Mutations in a minibinder against a Bacteroidota phospholipase D-like protein

The binder covers a helical, partly hydrophobic surface and the neighboring C-terminal segment of its target, a phospholipase D-like domain-containing protein from Bacteroidota. It is a 64-residue minibinder with two helices and a trailing loop. All structures and binding outcomes here are computed predictions, and none comes from experiment.

Target sequence: MQKNQKLRWLNNGTAPFLSKEIQSHDVFDFMLNELKRADTIVISSFAITEAYIRRLIKNSNRIGFVTLFLDVTIGTRNPRLTAYASMNVNELFLLNNHSKTIYMSGSGKELLAVMSNNATNNHRYESGIVFSDSEIIRQFVKQYETMKAESCNYDNPG

Starting binder sequence: MSLEERFLQRMKRMYREMIRPFRKSQNGDEDARREYRRKKREYKRYVRRYLREFGFGDEEFFRR

The binder's first helix runs from target Arg80 past Thr76 and Val72 to Cys152. Its second returns along target Asn153 to Asp155, Ala83 and Met87, and its tail reaches target Tyr84 and Ile57. Each design mutates the incumbent, the best binder so far, and is compared with it.

Design 1. Phenylalanine 56 to valine and arginine 64 to glutamate both alter the tail. Phe56 lies against target Arg80 and Tyr84, while Arg64 has no lasting partner. The pair is computed to be strongly unfavorable, and no reliable complex emerges. Valine may be too short to replace the ring, although the charge reversal could also contribute.

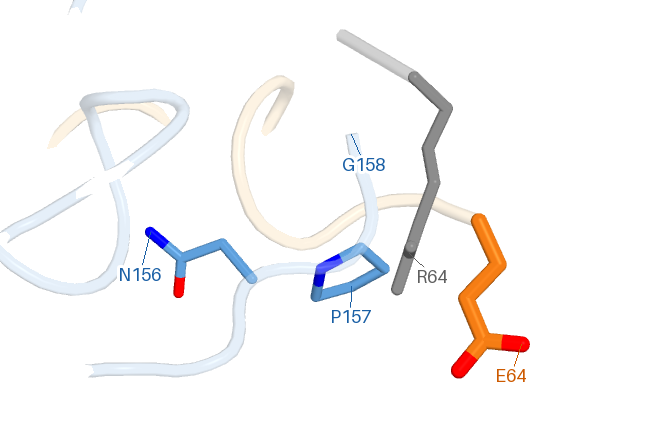
Arginine 64 to glutamate, overlaid on the incumbent's pose near target Asn156, Pro157 and Gly158, with the old side chain gray, the new one orange and target residues blue. Each close-up shows one of several predicted models, with close polar atoms joined by dashes; the discussion ignores those that don't recur across predictions.

Design 2. Glutamate 60 to proline replaces a tail residue that makes no consistent contact with the target. The design is expected to be a stronger binder and becomes the incumbent. Pro60 rests on target Met87, binder Asp58 gains a salt bridge to target Arg54 and a hydrogen bond to Tyr84, and binder Phe61 reaches target Ser60. Proline probably stiffens the loop while offering methionine a nonpolar partner.

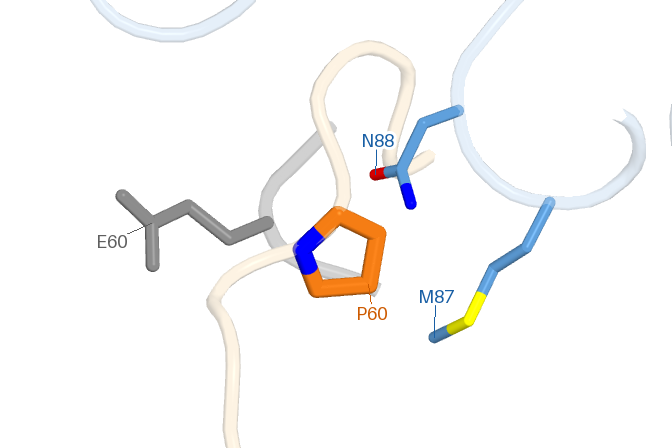
Glutamate 60 to proline, with target Met87 and Asn88.

Design 3. Tyrosine 50 to asparagine, in the second helix, accompanies phenylalanine 56 to tyrosine. Tyr50 covers target Ala83, and Phe56 meets target Arg80 and Tyr84. A much weaker binder is expected, and its placement on the target is uncertain. Both mutations make this patch more polar, and either could disturb its packing.

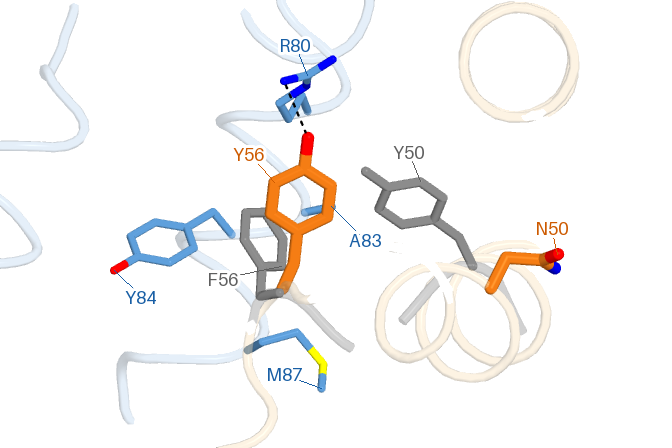
Tyrosine 50 to asparagine and phenylalanine 56 to tyrosine, with target Arg80, Ala83, Tyr84 and Met87.

Design 4. Glutamine 26 to glutamate is paired with tyrosine 50 to phenylalanine. Gln26, in the first helix, hydrogen-bonds to the backbone of target Glu150, and Tyr50 sits on target Ala83. Together they are computed to be unfavorable. Phe50 keeps the alanine contact, but Glu26 only grazes Glu150. Glutamate cannot donate a hydrogen bond and may be repelled by the target's acid, making it the likelier cause, though neither mutation is tested alone.

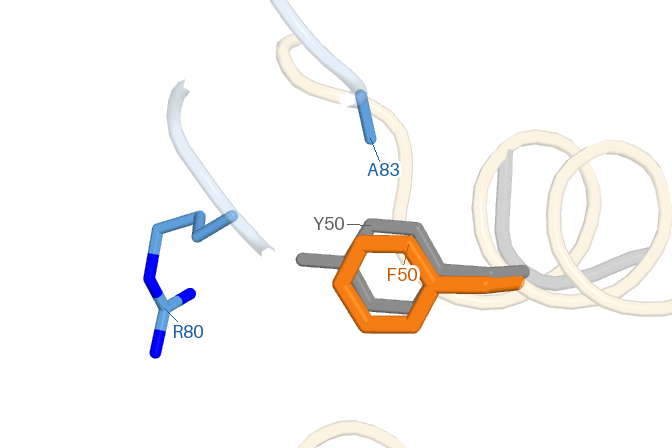
Tyrosine 50 to phenylalanine, with target Arg80 and Ala83.

Design 5. Aspartate 58 to proline changes a tail residue that pairs with target Arg54, hydrogen-bonds to Tyr84 and lies near the like-charged Glu50. The mutation is computed to be highly unfavorable, leaving no well-defined binding mode. Proline can form neither polar interaction, and its restricted backbone may also misdirect the loop.

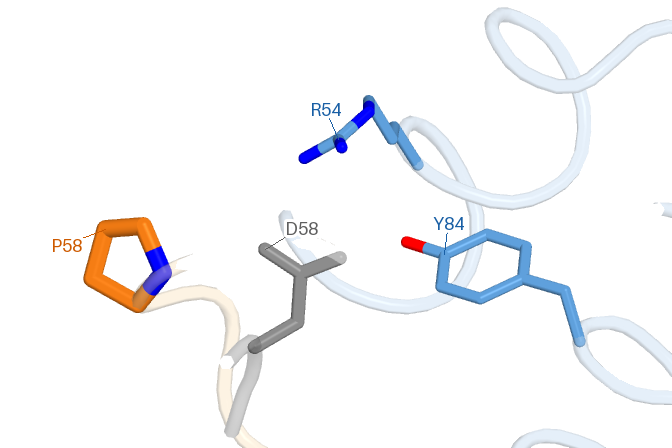
Aspartate 58 to proline, with target Arg54 and Tyr84.

Design 6. Glutamate 4 to tyrosine and lysine 12 to tyrosine both fall in the first helix, where Glu4 forms a salt bridge with target Arg80 and Lys12 leans on target Thr76. This design is expected to be a far weaker binder, and it cannot be placed with confidence. Loss of the charge pair, crowding by the rings, or both could be responsible.

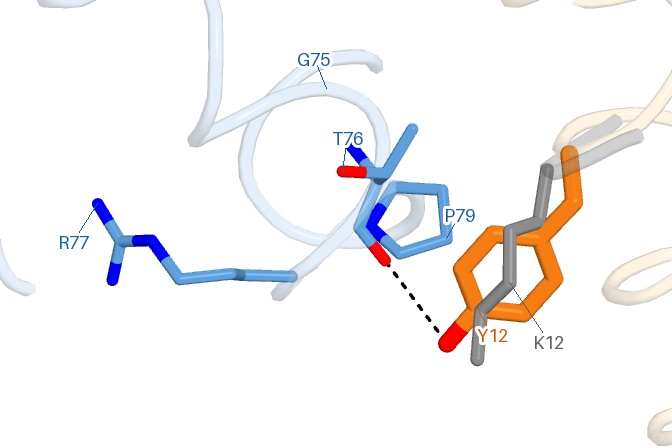
Lysine 12 to tyrosine, with target Gly75, Thr76, Arg77 and Pro79.

Design 7. Glycine 55 to leucine, at the end of the second helix, comes with phenylalanine 61 to leucine in the tail. Gly55 has no regular partner, while Phe61 touches target Ile57 and Ser60. The combination is computed to be favorable, and both mutations join Pro60 in the incumbent. Leu55 reaches target Tyr84, and Leu61 keeps the contacts of the ring it replaces. Binder Asp58 loses its bonds to target Arg54 and Tyr84, so these are evidently dispensable in this setting. Added nonpolar packing and a steadier helix end may explain the gain, but the mutations' shares are unknown.

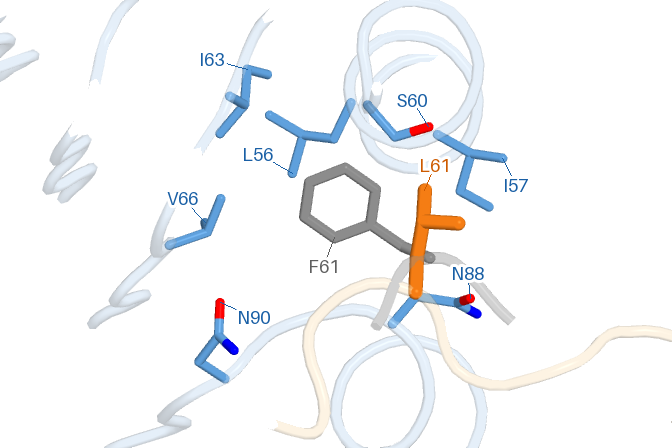
Phenylalanine 61 to leucine, with target residues including Ile57, Ser60, Asn88 and Asn90.

Design 8. Tyrosine 15 to phenylalanine and phenylalanine 22 to tyrosine move a hydroxyl along the first helix. Tyr15 hydrogen-bonds to the backbone of target Val72 and contacts Gly75, Thr76 and Leu94, while Phe22 lies over target Ser151 and Cys152. The exchange is computed to be unfavorable. Both rings still pack, but Phe15 lacks the hydrogen bond. Tyr22 bonds to the backbone of target Glu150, while binder Gln26 loses its bond there and binder Lys40 loses its bond to target Asn153. The new bond apparently does not repay these losses.

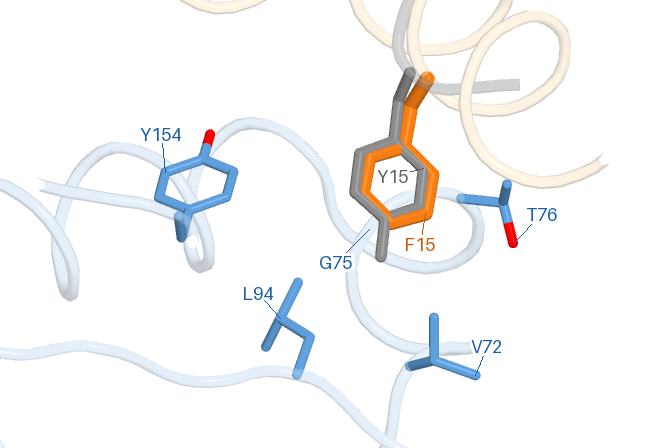
Tyrosine 15 to phenylalanine, with target Val72, Gly75, Thr76, Leu94 and Tyr154.

Design 9. Tyrosine 15 to asparagine and arginine 16 to tryptophan alter neighbors in the first helix. Tyr15 occupies the site between target Val72 and Leu94, and Arg16 lies along target Thr76. The expected result is a much weaker binder, without a trustworthy pose. Asparagine probably leaves the tyrosine's site unfilled, and tryptophan may be too bulky beside it.

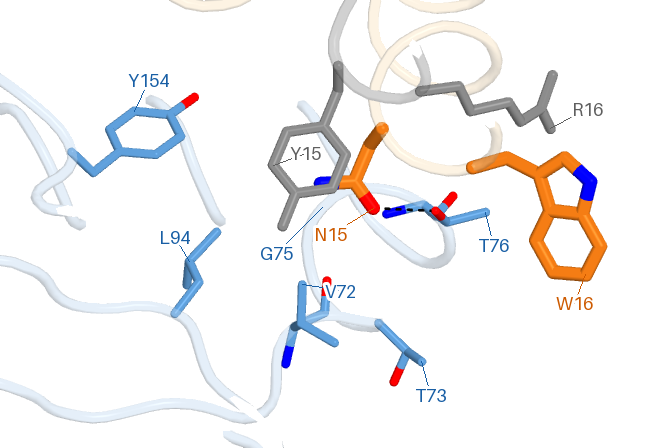
Tyrosine 15 to asparagine and arginine 16 to tryptophan, with target residues including Val72, Thr76 and Leu94.

Design 10. Phenylalanine 22 to glutamine replaces the ring covering target Ser151 and Cys152. Its effect is computed to be strongly unfavorable. Gln22 still touches Cys152 and hydrogen-bonds to the Ser151 backbone, but binder Lys40 loses its bond to target Asn153, and binder Tyr50 leaves target Ala83. A broad nonpolar face seems more valuable here than a hydrogen bond.

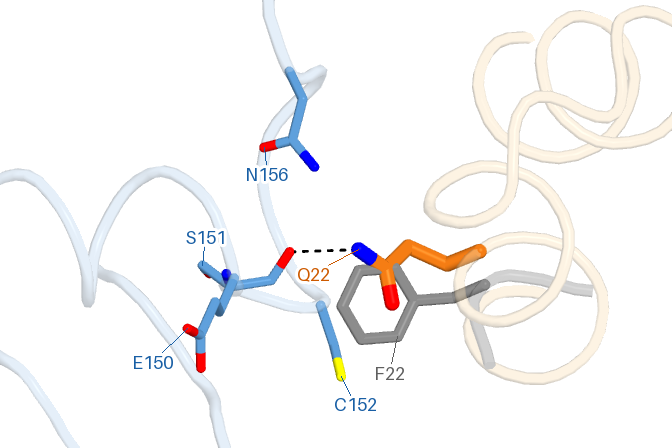
Phenylalanine 22 to glutamine, with target Glu150, Ser151, Cys152 and Asn156.

Design 11. Leucine 61 to aspartate puts a charge on the tail residue that meets target Ile57 and Ser60. The design is expected to be a weaker binder. Asp61 leaves both partners and merely brushes target Met87. The tail rearranges, with binder Phe56 reaching Met87 and binder Arg64 replacing Phe62 against target Asn90. Isoleucine likely suits a hydrophobic neighbor, such as leucine or phenylalanine, better than a carboxylate.

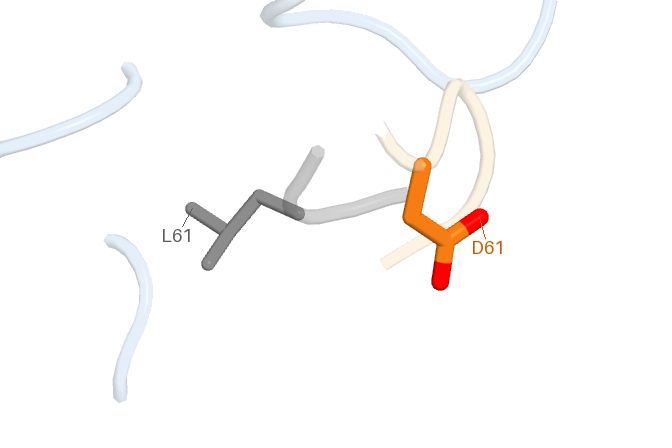
Leucine 61 to aspartate, with the incumbent overlaid on the new pose and no target residue near enough to be drawn.

Design 12. Tyrosine 36 to leucine, in the second helix, is combined with proline 60 to leucine. Tyr36 contacts target Cys152, and Pro60 contacts target Met87. These mutations are computed to be very unfavorable, and the binder finds no convincing position. Leucine is nonpolar but supplies neither tyrosine's flat surface nor proline's rigidity, and either loss might matter.

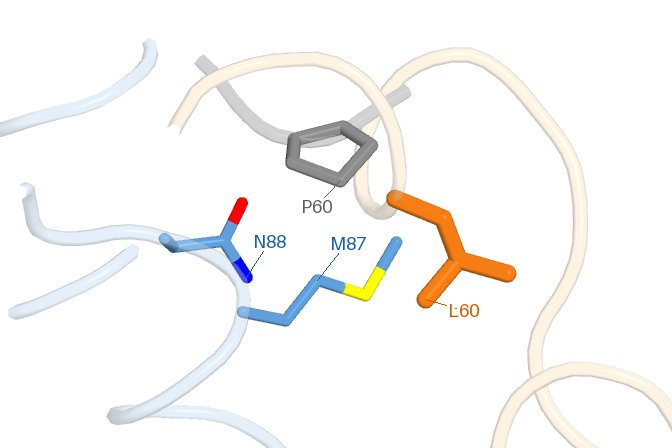
Proline 60 to leucine, overlaid on the incumbent's pose near target Met87 and Asn88.

Design 13. Lysine 40 to histidine and tyrosine 43 to phenylalanine lie a turn apart in the second helix. Lys40 hydrogen-bonds to target Asn153, and Tyr43 both hydrogen-bonds to and rests against target Tyr154. The design is expected to be a much stronger binder, and both mutations are carried forward. His40 bonds to the backbone of Asn153 and Tyr154 and lies against target Asp155, Asn156 and Pro157, while Phe43 stays on Tyr154.

Nearby, binder Tyr36 gains target Pro157, Arg37 bonds to the backbone of target Gly158, and Lys44 presses on Asp155, although binder Met18 leaves target Cys152. Histidine's compact, polar ring plausibly helps hold the target's terminal loop against the helix, but its effect cannot be separated from that of Phe43.

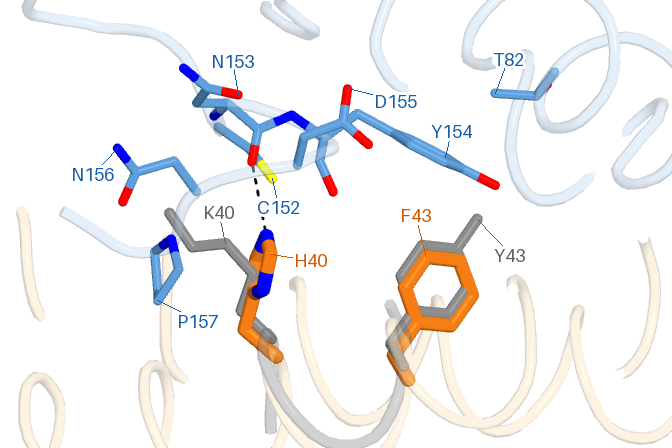
Lysine 40 to histidine and tyrosine 43 to phenylalanine, with target Thr82 and Cys152 through Pro157.

Design 14. Phenylalanine 62 to tyrosine adds a hydroxyl to a tail residue in only glancing contact with target Met87. The mutation is computed to be about neutral, and the incumbent stands. Tyr62 is equally peripheral, which probably leaves the hydroxyl little to affect.

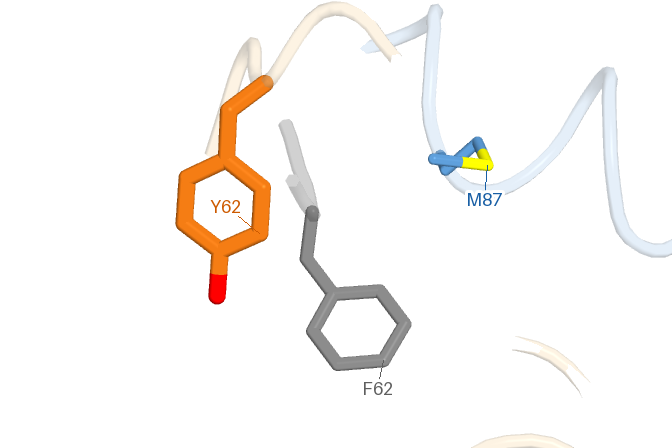
Phenylalanine 62 to tyrosine near target Met87, with the incumbent overlaid on the new pose.

Design 15. Phenylalanine 22 to tyrosine, this time alone, modifies the ring over target Ser151 and Cys152. A weaker binder is expected. Tyr22 keeps that packing and adds hydrogen bonds to the backbone of target Glu150, Ser151 and Cys152, so the contacts do not explain the decline. As with glutamine, the cost of removing a polar group from water may exceed what its bonds return.

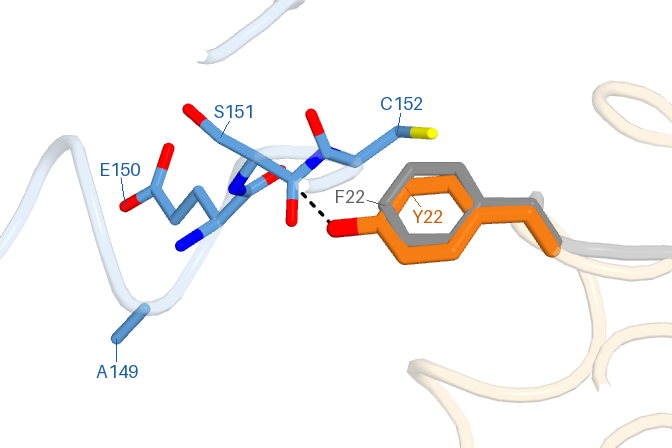
Phenylalanine 22 to tyrosine, with target Ala149 through Cys152.

Design 16. Arginine 37 to threonine shortens a second-helix residue that lies on target Pro157 and hydrogen-bonds to the Gly158 backbone. The mutation is computed to be sharply unfavorable. Thr37 holds no target residue consistently. Binder Tyr36 loses target Pro157, His40 loses its bond to target Tyr154, and Met11 leaves target Pro79. New contacts from binder Met18 to target Cys152 and from Leu61 to target Ser60 do not compensate. Arginine's reach probably secures the end of the target chain for its neighbors too.

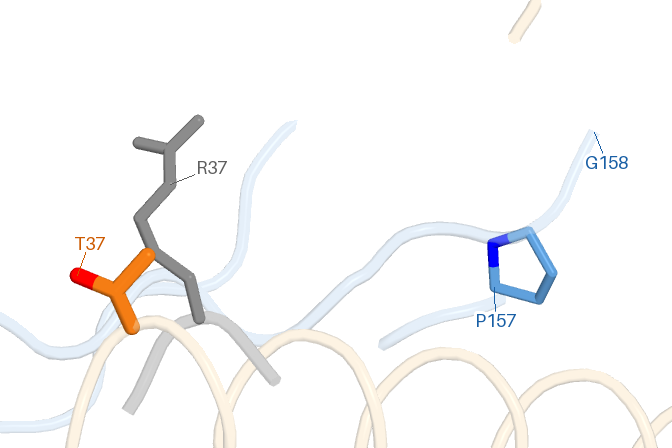
Arginine 37 to threonine, with target Pro157 and Gly158.

Design 17. Lysine 12 to leucine removes a charge from the first-helix residue beside target Thr76. The design is expected to be a weaker binder. Leu12 touches the same threonine, so the contacts offer no clear reason.

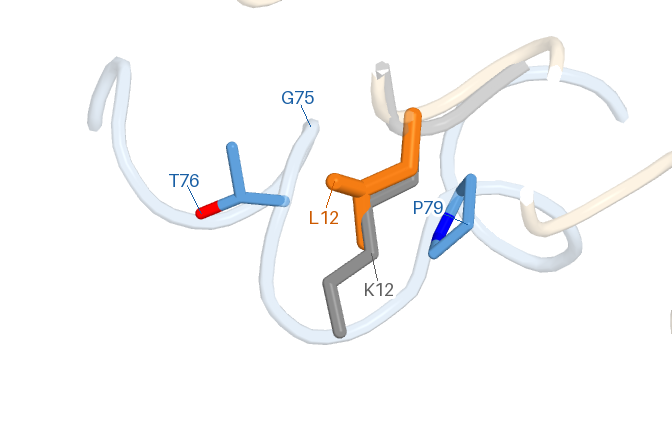
Lysine 12 to leucine, with target Gly75, Thr76 and Pro79.

The best binder overall is design 13, which carries His40, Phe43, Leu55, Pro60 and Leu61. It has a confidently modelled interface and is expected to be a much stronger binder than the starting sequence.

Final binder sequence: MSLEERFLQRMKRMYREMIRPFRKSQNGDEDARREYRRKHREFKRYVRRYLREFLFGDEPLFRR

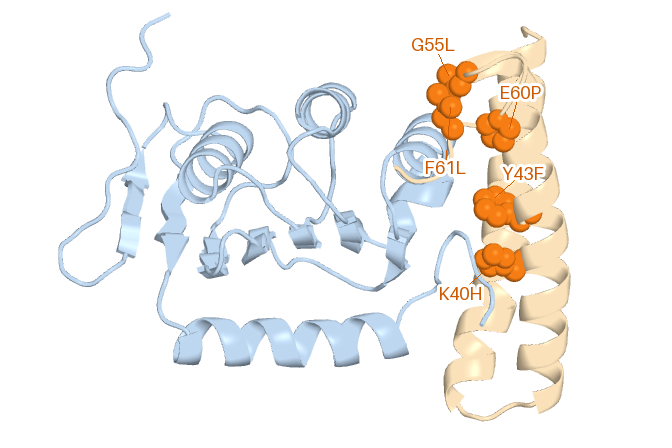
The final complex, with the target pale blue, the binder pale orange and side chains that differ from the start as orange spheres.

The predictions favor a second helix that grips the target's C-terminal loop. Binder His40 and the long Arg37 bond to its backbone, aromatic rings at 36 and 43 cover target Cys152, Pro157 and Tyr154, and basic residues at 44 and 63 pair with target Asp155. On the first helix, they favor keeping tyrosine at 15 for the Val72 site, phenylalanine at 22 over Cys152, and lysine at 12 beside Thr76. Binder Glu4 and Gln26 complement target Arg80 and the Glu150 backbone, although they, like Tyr15 and Tyr36, are only mutated in pairs.

Target Ala83 and Met87 take large, mostly nonpolar side chains at binder positions 50, 51 and 55, with Leu55 settling on Met87 in the final model. The tail's contacts shift between designs, but the predictions favor proline at 60 and a hydrophobic residue at 61, and accept either phenylalanine or tyrosine at 62. They disfavor a polar group at 22 even when it adds hydrogen bonds, a short side chain at 37, proline at 58, aspartate at 61 and leucine at 12. Every design that replaces an interface ring at 15, 22, 36, 50 or 56 with a nonaromatic residue is expected to bind much more weakly, though only position 22 is tested alone.